# Minibinder mutations against a spider methionine sulfoxide reductase

A phenylalanine on a β-strand of the target lies at the heart of this site, where both a strand and the helix of the binder meet it. The target is peptide-methionine (S)-S-oxide reductase from Araneoidea, and the binder is an 87-residue minibinder. All structures and binding outcomes here are computed predictions, and none comes from an experiment.

Target sequence: MTYWRQAGLSYLKFSAICARHVRAAVKKEFKTDAAQRLPIKQTLWKEGKPLKAGEILTTNARSLFTVVFTPYHAAAIHQSSNMKTATFAMGCFWHPDALFGCQKGVKRTRVGYTGGSLRNPTYRNLGDHTEAIDIDYDPVIISYENLLELFWKNHDPTVPHKRQYRTAIFYRDEEQKALASESKKEKEKVFRNQILTAIEPFNIFYNAEDYHQKYYLQTHHTKLFNSLGIKPKDLVDSTIAAKLNGYVVGENTLEAFHSDSELSSLSPENKAYVEKMIAKGKQAHC

Starting binder: MKKRELYLVELTFRDKDGEPQQRNYLADIQIDDDDTVDIRVSQIDDDGGVLVSTSATLGSDATPADIVAKLLLLVFKFHIGELEAQA

Structure prediction before any mutation:
Amino acid sequence: MTYWRQAGLSYLKFSAICARHVRAAVKKEFKTDAAQRLPIKQTLWKEGKPLKAGEILTTNARSLFTVVFTPYHAAAIHQSSNMKTATFAMGCFWHPDALFGCQKGVKRTRVGYTGGSLRNPTYRNLGDHTEAIDIDYDPVIISYENLLELFWKNHDPTVPHKRQYRTAIFYRDEEQKALASESKKEKEKVFRNQILTAIEPFNIFYNAEDYHQKYYLQTHHTKLFNSLGIKPKDLVDSTIAAKLNGYVVGENTLEAFHSDSELSSLSPENKAYVEKMIAKGKQAHC
Amino acid sequence: MKKRELYLVELTFRDKDGEPQQRNYLADIQIDDDDTVDIRVSQIDDDGGVLVSTSATLGSDATPADIVAKLLLLVFKFHIGELEAQA
């Protein structure tokens, strides 16, 4: 056990033991006996060369698939820092995109659909999903407890809404579950009415359409947005866009803006524009 | 965090019309200081954009086989409807 944790998965050879574990896990997770009929081949994994894994994980022998695991070293993905993800729902997701995006220690945000069963939802057809924000954060700089406090302070969790706009916390592990539950308990002492916030396990997050991402920045501040050269599809990966989306609607202070090293490359014209927007105060509207 | 490994995961299959299909995923595997394993899988489109993501946590007693099995389950979570339709 200890050796592979030090040497990494790319060093390890996967065997017929992996095939047995895959079959058992498929049976348990999907509640199907089809997993016992899977012809799973033993495959070797080597760094830098793709190797075939199992072939079939279905009840249909004509349905074949191959999974190849290749170690990934591309610099184009931000991989240098420890990062965790938090998922909240607090009404229309444009507001939390701005609120959380400009917080120190938040690296990226995405708005989307979660908590339902419909596959590949859209804004016009969410099914049973809820509008939510997905937050990538550095836990050394900002804690999950700090994110929870922002969540509670910035919406009314006692107002009933339809499922699209409900209040919810989608926990990703037992620590998040415990902290979320304790925070709700503490807030129940403060709110006059019953807190309606659901605490549910995270399952899957579907990114919303590009025009929803950093909505205020790309629709209400188009001169600033166009000057950044960021394509709409790349907004979910942009730390600068997440921060500016919040600052332009007054979700953080001038002091935070001036001390933000991630924004040091902004032109003097863009800095002055954002300072003017912060001075107007909070202006986020759905 | 003790260790972080990233994998490009390529899934190839034939759809219900017999046409070859490929899906690409980024698997991000983090081993924390307490030896728990955090796995995040994101589906990537042809332009490298993230379409959808899911995650799981495994305990400190997870083996390499457990990690591979969980990775495959997370990948298949995106395609369960296609798998069931071909049954």

That phenylalanine is the target's Phe69, touched by binder Val9, Leu71 and Leu72. The binder's first strand pairs with the target backbone from Thr66 to Tyr72, and its fourth strand pairs with target Phe205 and Asn207. Every mutation is in the binder, and each mutant is built from and compared with the working design, the best variant up to that point.

## F78Y

F78Y, in the helix, is predicted to be very harmful. Binder Phe78 hydrogen-bonds to target Arg119 through its backbone, which tyrosine could also do, yet the mutant cannot be placed reliably on the target. The added hydroxyl may be costly to bury here, though no contacts are available to confirm this.

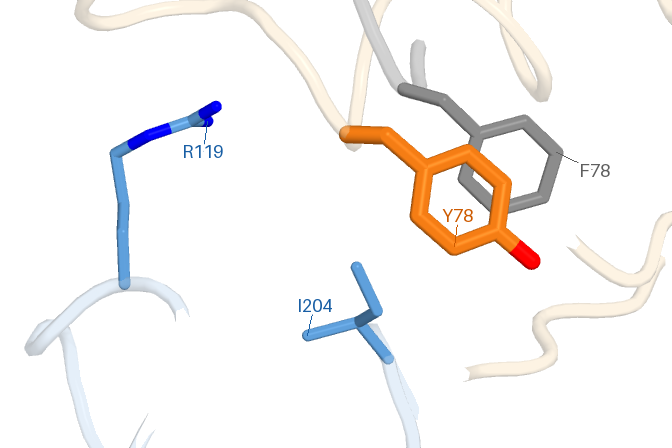
F78Y beside target Arg119 and Ile204, with the old side chain in gray, the new one in orange and target residues in blue. Dashes in these pictures mark polar contacts in a single prediction; the text counts only contacts that most of the models share.

## S53E and K77G

With S53E in the fourth strand and K77G in the helix, the modelled interface deteriorates sharply. Binder Ser53 pairs with the backbone of target Phe205, and binder Lys77 hydrogen-bonds to target Asn203, whereas the mutant has no dependable pose. Glycine removes a side chain and tends to weaken helices, while glutamate brings bulk and charge to a paired strand. Either could be responsible.

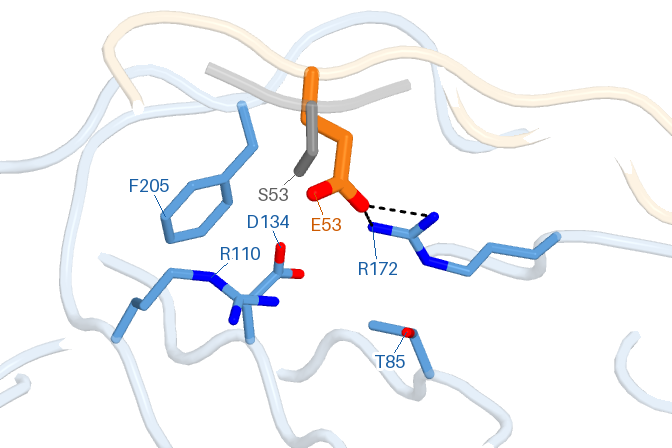
S53E among target Thr85, Arg110, Asp134, Arg172 and Phe205.

## L8W and L26T

L8W and L26T, in the first and second strands, are together predicted to be severely harmful. Both leucines rest against target Tyr72. Binder Leu8 also pairs with the backbone of target Thr70, and binder Leu26 reaches target Ile77. The mutant's placement is too uncertain to interpret, but tryptophan may crowd this patch, or threonine may cover too little of it.

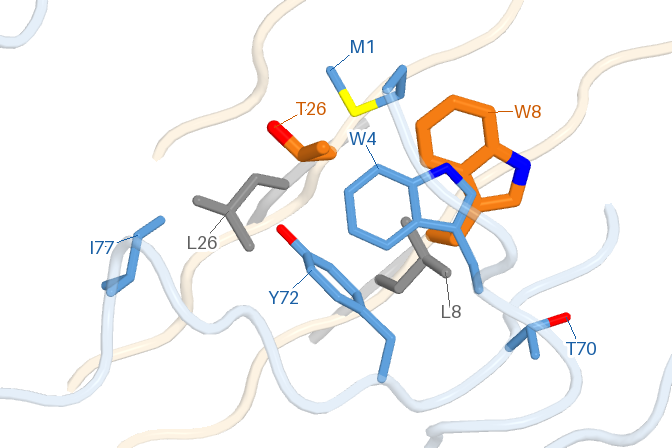
L8W and L26T with target Thr70, Tyr72 and Ile77.

## K3Y and L83E

The combination of K3Y in the first strand and L83E in the helix is predicted to be harmless. Binder Tyr3 keeps the lysine's contact with target Gly8 and adds a hydrogen bond to the backbone of target Leu9. Binder Glu83 gives up the leucine's contact with target Phe65 and only grazes Ala34. Gain and loss may cancel, and the starting binder remains the working design.

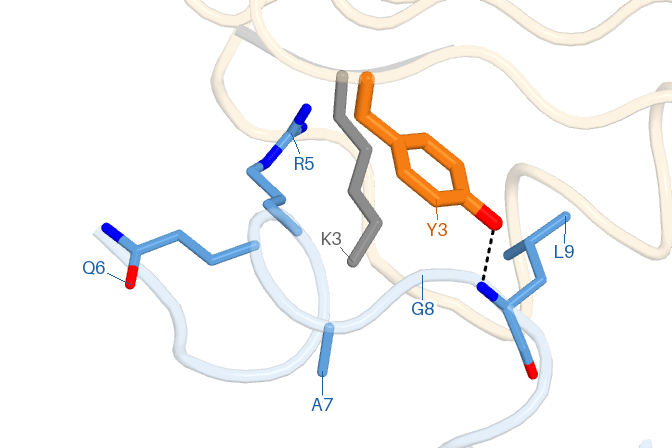
K3Y beside the target stretch from Arg5 to Leu9.

## L26R and L73E

With L26R in the second strand and L73E in the helix, the modelled interface improves. Binder Arg26 still lies against target Tyr72 but loses Ile77. Binder Leu73 touches target Ala25, Val26, Glu29 and Phe30, while the glutamate replacing it forms a salt bridge with target Lys28, despite the like charge of Glu29 nearby. The new charge pair is a plausible cause, but neither mutation is tested alone. Both enter the working design.

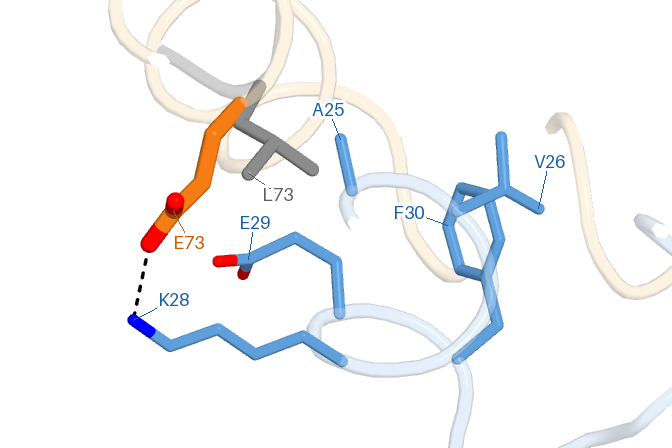
L73E with target Ala25, Val26, Lys28, Glu29 and Phe30.

## D46N

The loop mutation D46N is predicted to be harmless. Neither aspartate nor asparagine keeps a lasting contact with the target, which probably explains why the charge matters little. The pose shifts and binder Ala69 leaves target His21. The mutation is not kept.

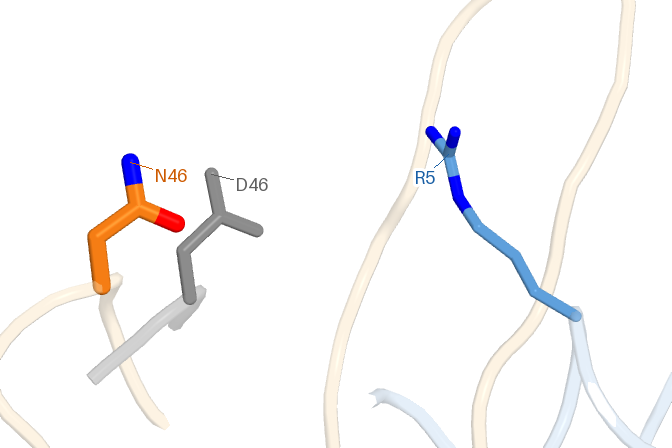
D46N shown with target Arg5.

## F78L

F78L, in the helix, is predicted to be helpful. In place of the phenylalanine's backbone hydrogen bond to target Arg119, the leucine makes a hydrophobic contact with target Ile204. The pose shifts, and binder Glu84 gains a salt bridge with that same arginine. Taken with F78Y, this suggests that the position suits a smaller aliphatic side chain better than an aromatic ring. Leu78 is carried forward.

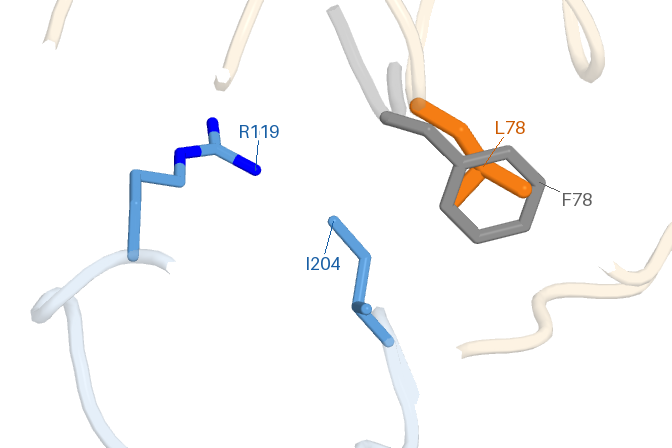
F78L beside target Arg119 and Ile204.

## L6V

L6V, in the first strand, leaves the modelled interface about as good as before. Valine retains the leucine's backbone pairing and side-chain contact with target Tyr72 but falls short of target Ala74 and Ile77. Those outer contacts appear dispensable, although a new one between binder Ala85 and target Asn120 may compensate. The working design keeps Leu6.

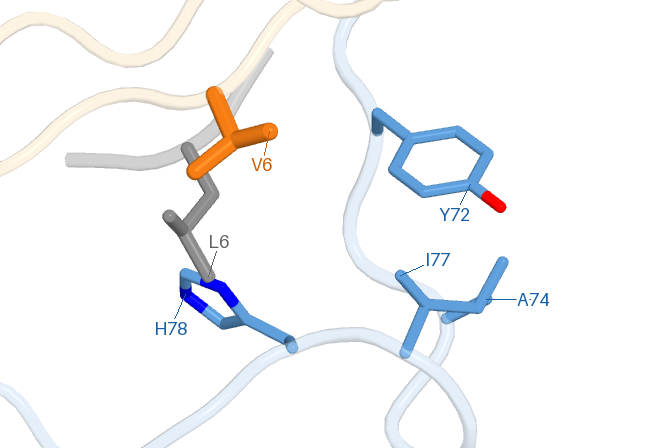
L6V with target Tyr72, Ala74, Ile77 and His78.

## R14L

At the far end of the first strand, R14L is predicted to be neutral. Binder Arg14 has no consistent partner, whereas the leucine's backbone hydrogen-bonds to target Ser63 and Leu64. Binder Glu82 and Ala85 also reach target Asn120. The contacts do not explain why these additions bring no benefit, and the mutation is left behind.

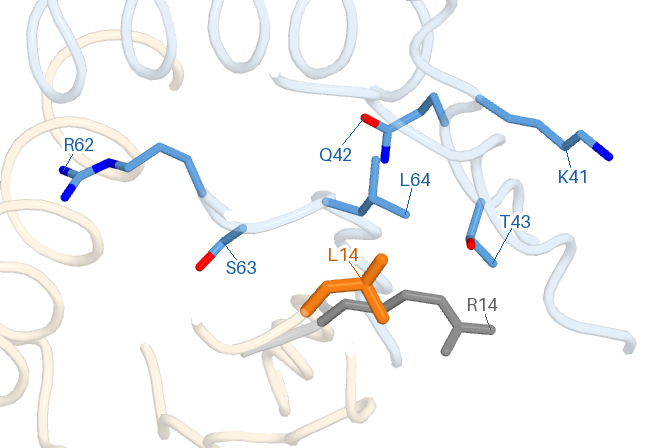
R14L near target Arg62, Ser63 and Leu64.

## G49R

G49R, in the loop before the fourth strand, improves the modelled interface. Glycine makes no regular contact here, but arginine forms a salt bridge with target Asp210 and lies along target Lys233. Its length and positive charge seem to extend the interface to an acid that glycine cannot reach. Although binder Gln30 loses touch with target Met83, Arg49 joins the working design.

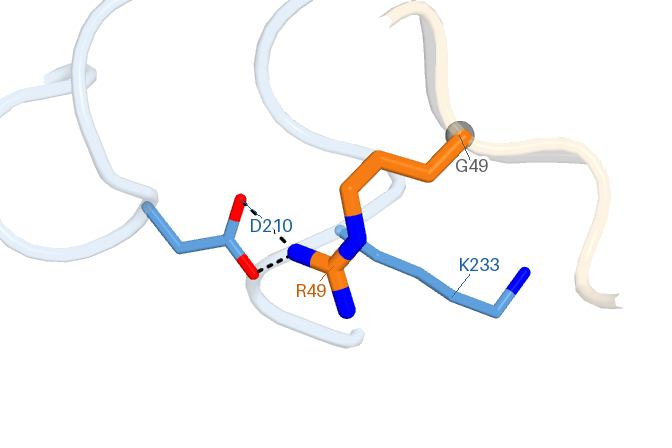
G49R with target Asp210 and Lys233.

## L8A and R40E

L8A in the first strand and R40E in the third are jointly predicted to be harmful. Binder Ala8 preserves the backbone pairing with target Thr70 and touches Tyr72. Binder Arg40, though close to the positive target residues Arg108 and Arg110, hydrogen-bonds to target Thr85 and forms a salt bridge with Asp136. Glutamate trades these bonds for a salt bridge with target Arg110. That may be a poor exchange, but the lost leucine bulk could also matter. Neither mutation is kept.

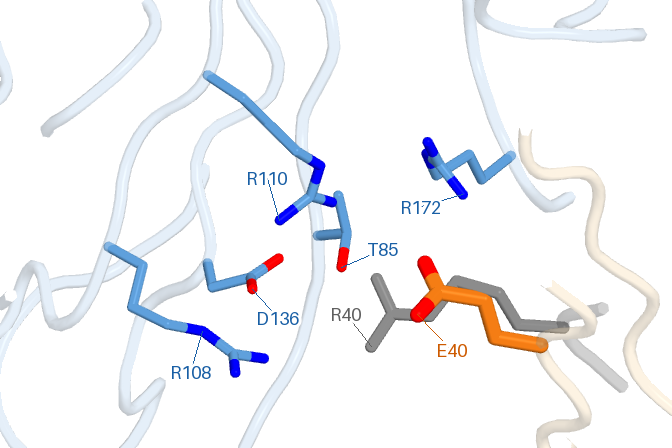
R40E among target Thr85, Arg108, Arg110, Asp136 and Arg172.

## D32N and G81A

When D32N in the second strand accompanies G81A in the helix, the modelled interface improves. Binder residue 32 exchanges a salt bridge with target Lys84 for a hydrogen bond to the backbone of target Met83. Binder Ala81 settles against target Arg119, which glycine only brushes, and may also steady the helix.

As the pose shifts, binder Arg26 gains a salt bridge with target Asp237, and binder Gln30 meets target Asn82 and Met83. Binder Met1 and Ile31 lose target Asn82 and Trp4, respectively. The credit cannot be divided between the mutations, and both are carried forward.

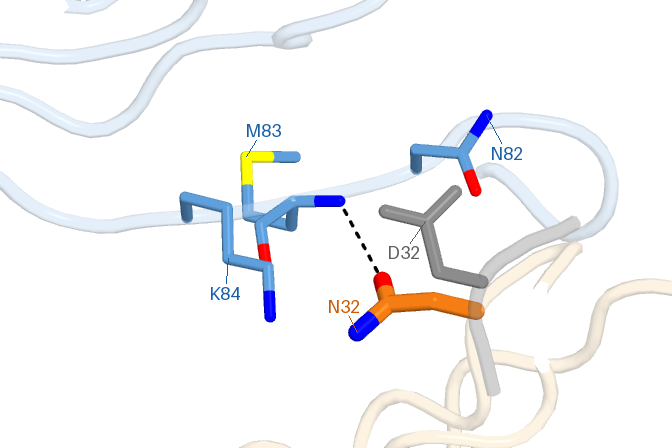
D32N beside target Asn82, Met83 and Lys84.

## R14G and S53Y

With R14G in the first strand and S53Y in the fourth, the modelled interface deteriorates. Binder residue 14 stays at the fringe, near target Leu64. Binder Tyr53 keeps the serine's backbone pairing, hydrogen-bonds to target Asp134 and Arg172, and leans on target Phe202 and Phe205.

However, the pose moves. Binder Asn32 loses its bond to the backbone of target Met83, and binder Gln30 takes up such a bond while losing its packing against target Asn82 and Met83. The large ring may displace the binder, or glycine may loosen the first strand. The working design is unchanged.

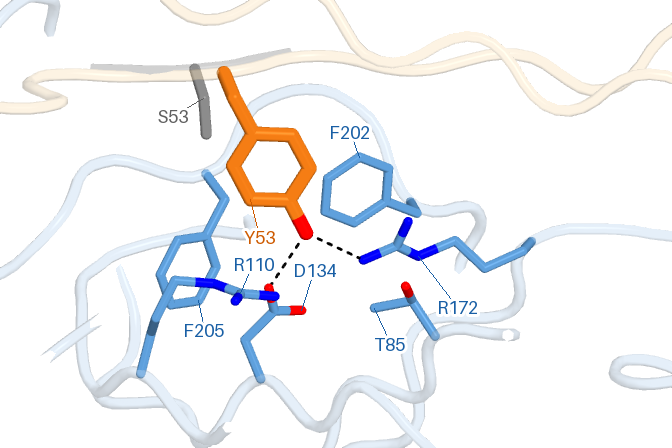
S53Y with target Asp134, Arg172, Phe202 and Phe205.

## Q30S and R49S

The mutant carrying Q30S in the second strand and R49S in a loop has a modelled interface that deteriorates. Binder Gln30 hydrogen-bonds to the backbone of target Ser81 and lies against Asn82 and Met83, while binder Arg49 pairs with target Asp210. The serines scarcely reach these partners, and binder Asn32 and Asp33 also lose contacts with that target loop. New contacts elsewhere, with target Tyr11 and Phe65, apparently do not compensate. Reach probably matters at one or both positions, and neither serine is kept.

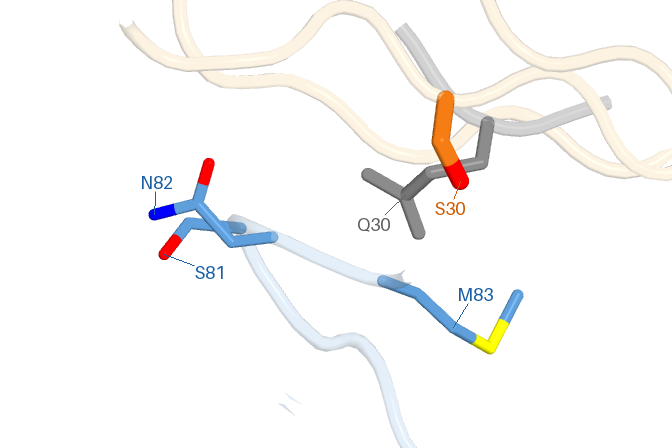
Q30S beside target Ser81, Asn82 and Met83.

## K3R and E5D

K3R and E5D, early in the first strand, are predicted to be harmless. Binder Lys3 only skims target Gln79, whereas arginine rests on target Ala76. Neither acid at binder position 5 has a steady partner. Binder Leu8 and Arg26 lose their packing with target Tyr72. Both mutations conserve charge at the edge of the site, which may explain the unchanged result. They are not adopted.

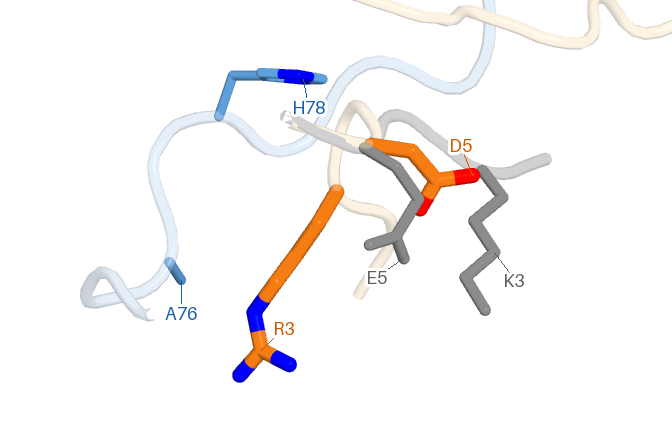
K3R and E5D near target Ala76 and His78, with the old binder laid onto the new pose.

## L6V and T12R

Pairing L6V with T12R, both in the first strand, makes little difference to predicted binding. Binder Val6 again holds target Tyr72 and loses Ile77, and binder Arg12 keeps the threonine's backbone pairing with target Thr66. The pose shifts, parting binder Leu8 from target Tyr72 and binder Val68 from target Val26. The mutated positions seem to contribute mainly through their backbones, and the working design stays as it is.

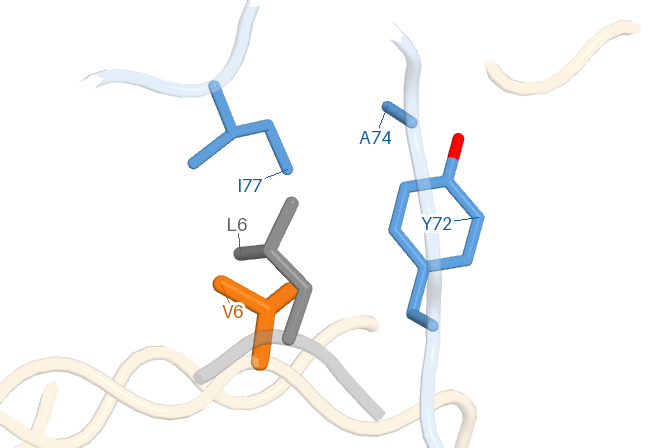
L6V with target Tyr72, Ala74 and Ile77.

## The design with L26R, D32N, G49R, L73E, F78L and G81A

The best design overall carries these six mutations. Its modelled interface is confidently predicted and far better than that of the starting binder.

Final binder: MKKRELYLVELTFRDKDGEPQQRNYRADIQINDDDTVDIRVSQIDDDGRVLVSTSATLGSDATPADIVAKLLELVFKLHIAELEAQA

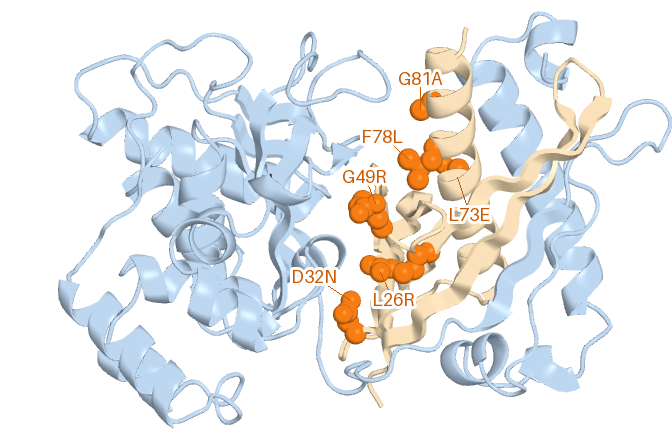
The whole final complex, with the target in pale blue, the binder in pale orange and the side chains that differ from the start as orange spheres.

The predictions favor a binder that pairs with the target backbone along two strands. Binder positions 6, 8, 10 and 12 follow target Tyr72 back to Thr66, and binder positions 51 and 53 face target Asn207 and Phe205. Hydrophobic binder residues Val9, Leu11, Phe13, Leu71, Leu72 and Phe76 cover target Phe65, Val67 and Phe69, although no mutant tests them.

Around this core, the clearest preferences are for leucine at binder position 78, against target Ile204, and arginine at 49, reaching target Asp210. Paired mutations give less direct support to binder Arg26, Glu73 and Ala81, to the amides Gln30 and Asn32 along the target's Ser81 to Met83 loop, and to binder Arg40 opposite target Asp136. Binder positions 3, 5, 6, 12 and 46 tolerate the substitutions tried.

The predictions argue against tyrosine at binder position 78. With less certainty, they also disfavor glutamate or tyrosine at 53, tryptophan or alanine at 8, threonine at 26, glycine at 14 or 77, charge reversal at 40, and shortening 30 and 49 to serine. They do not consistently reward extra contacts, so a new side chain is best judged together with what the rest of the interface loses.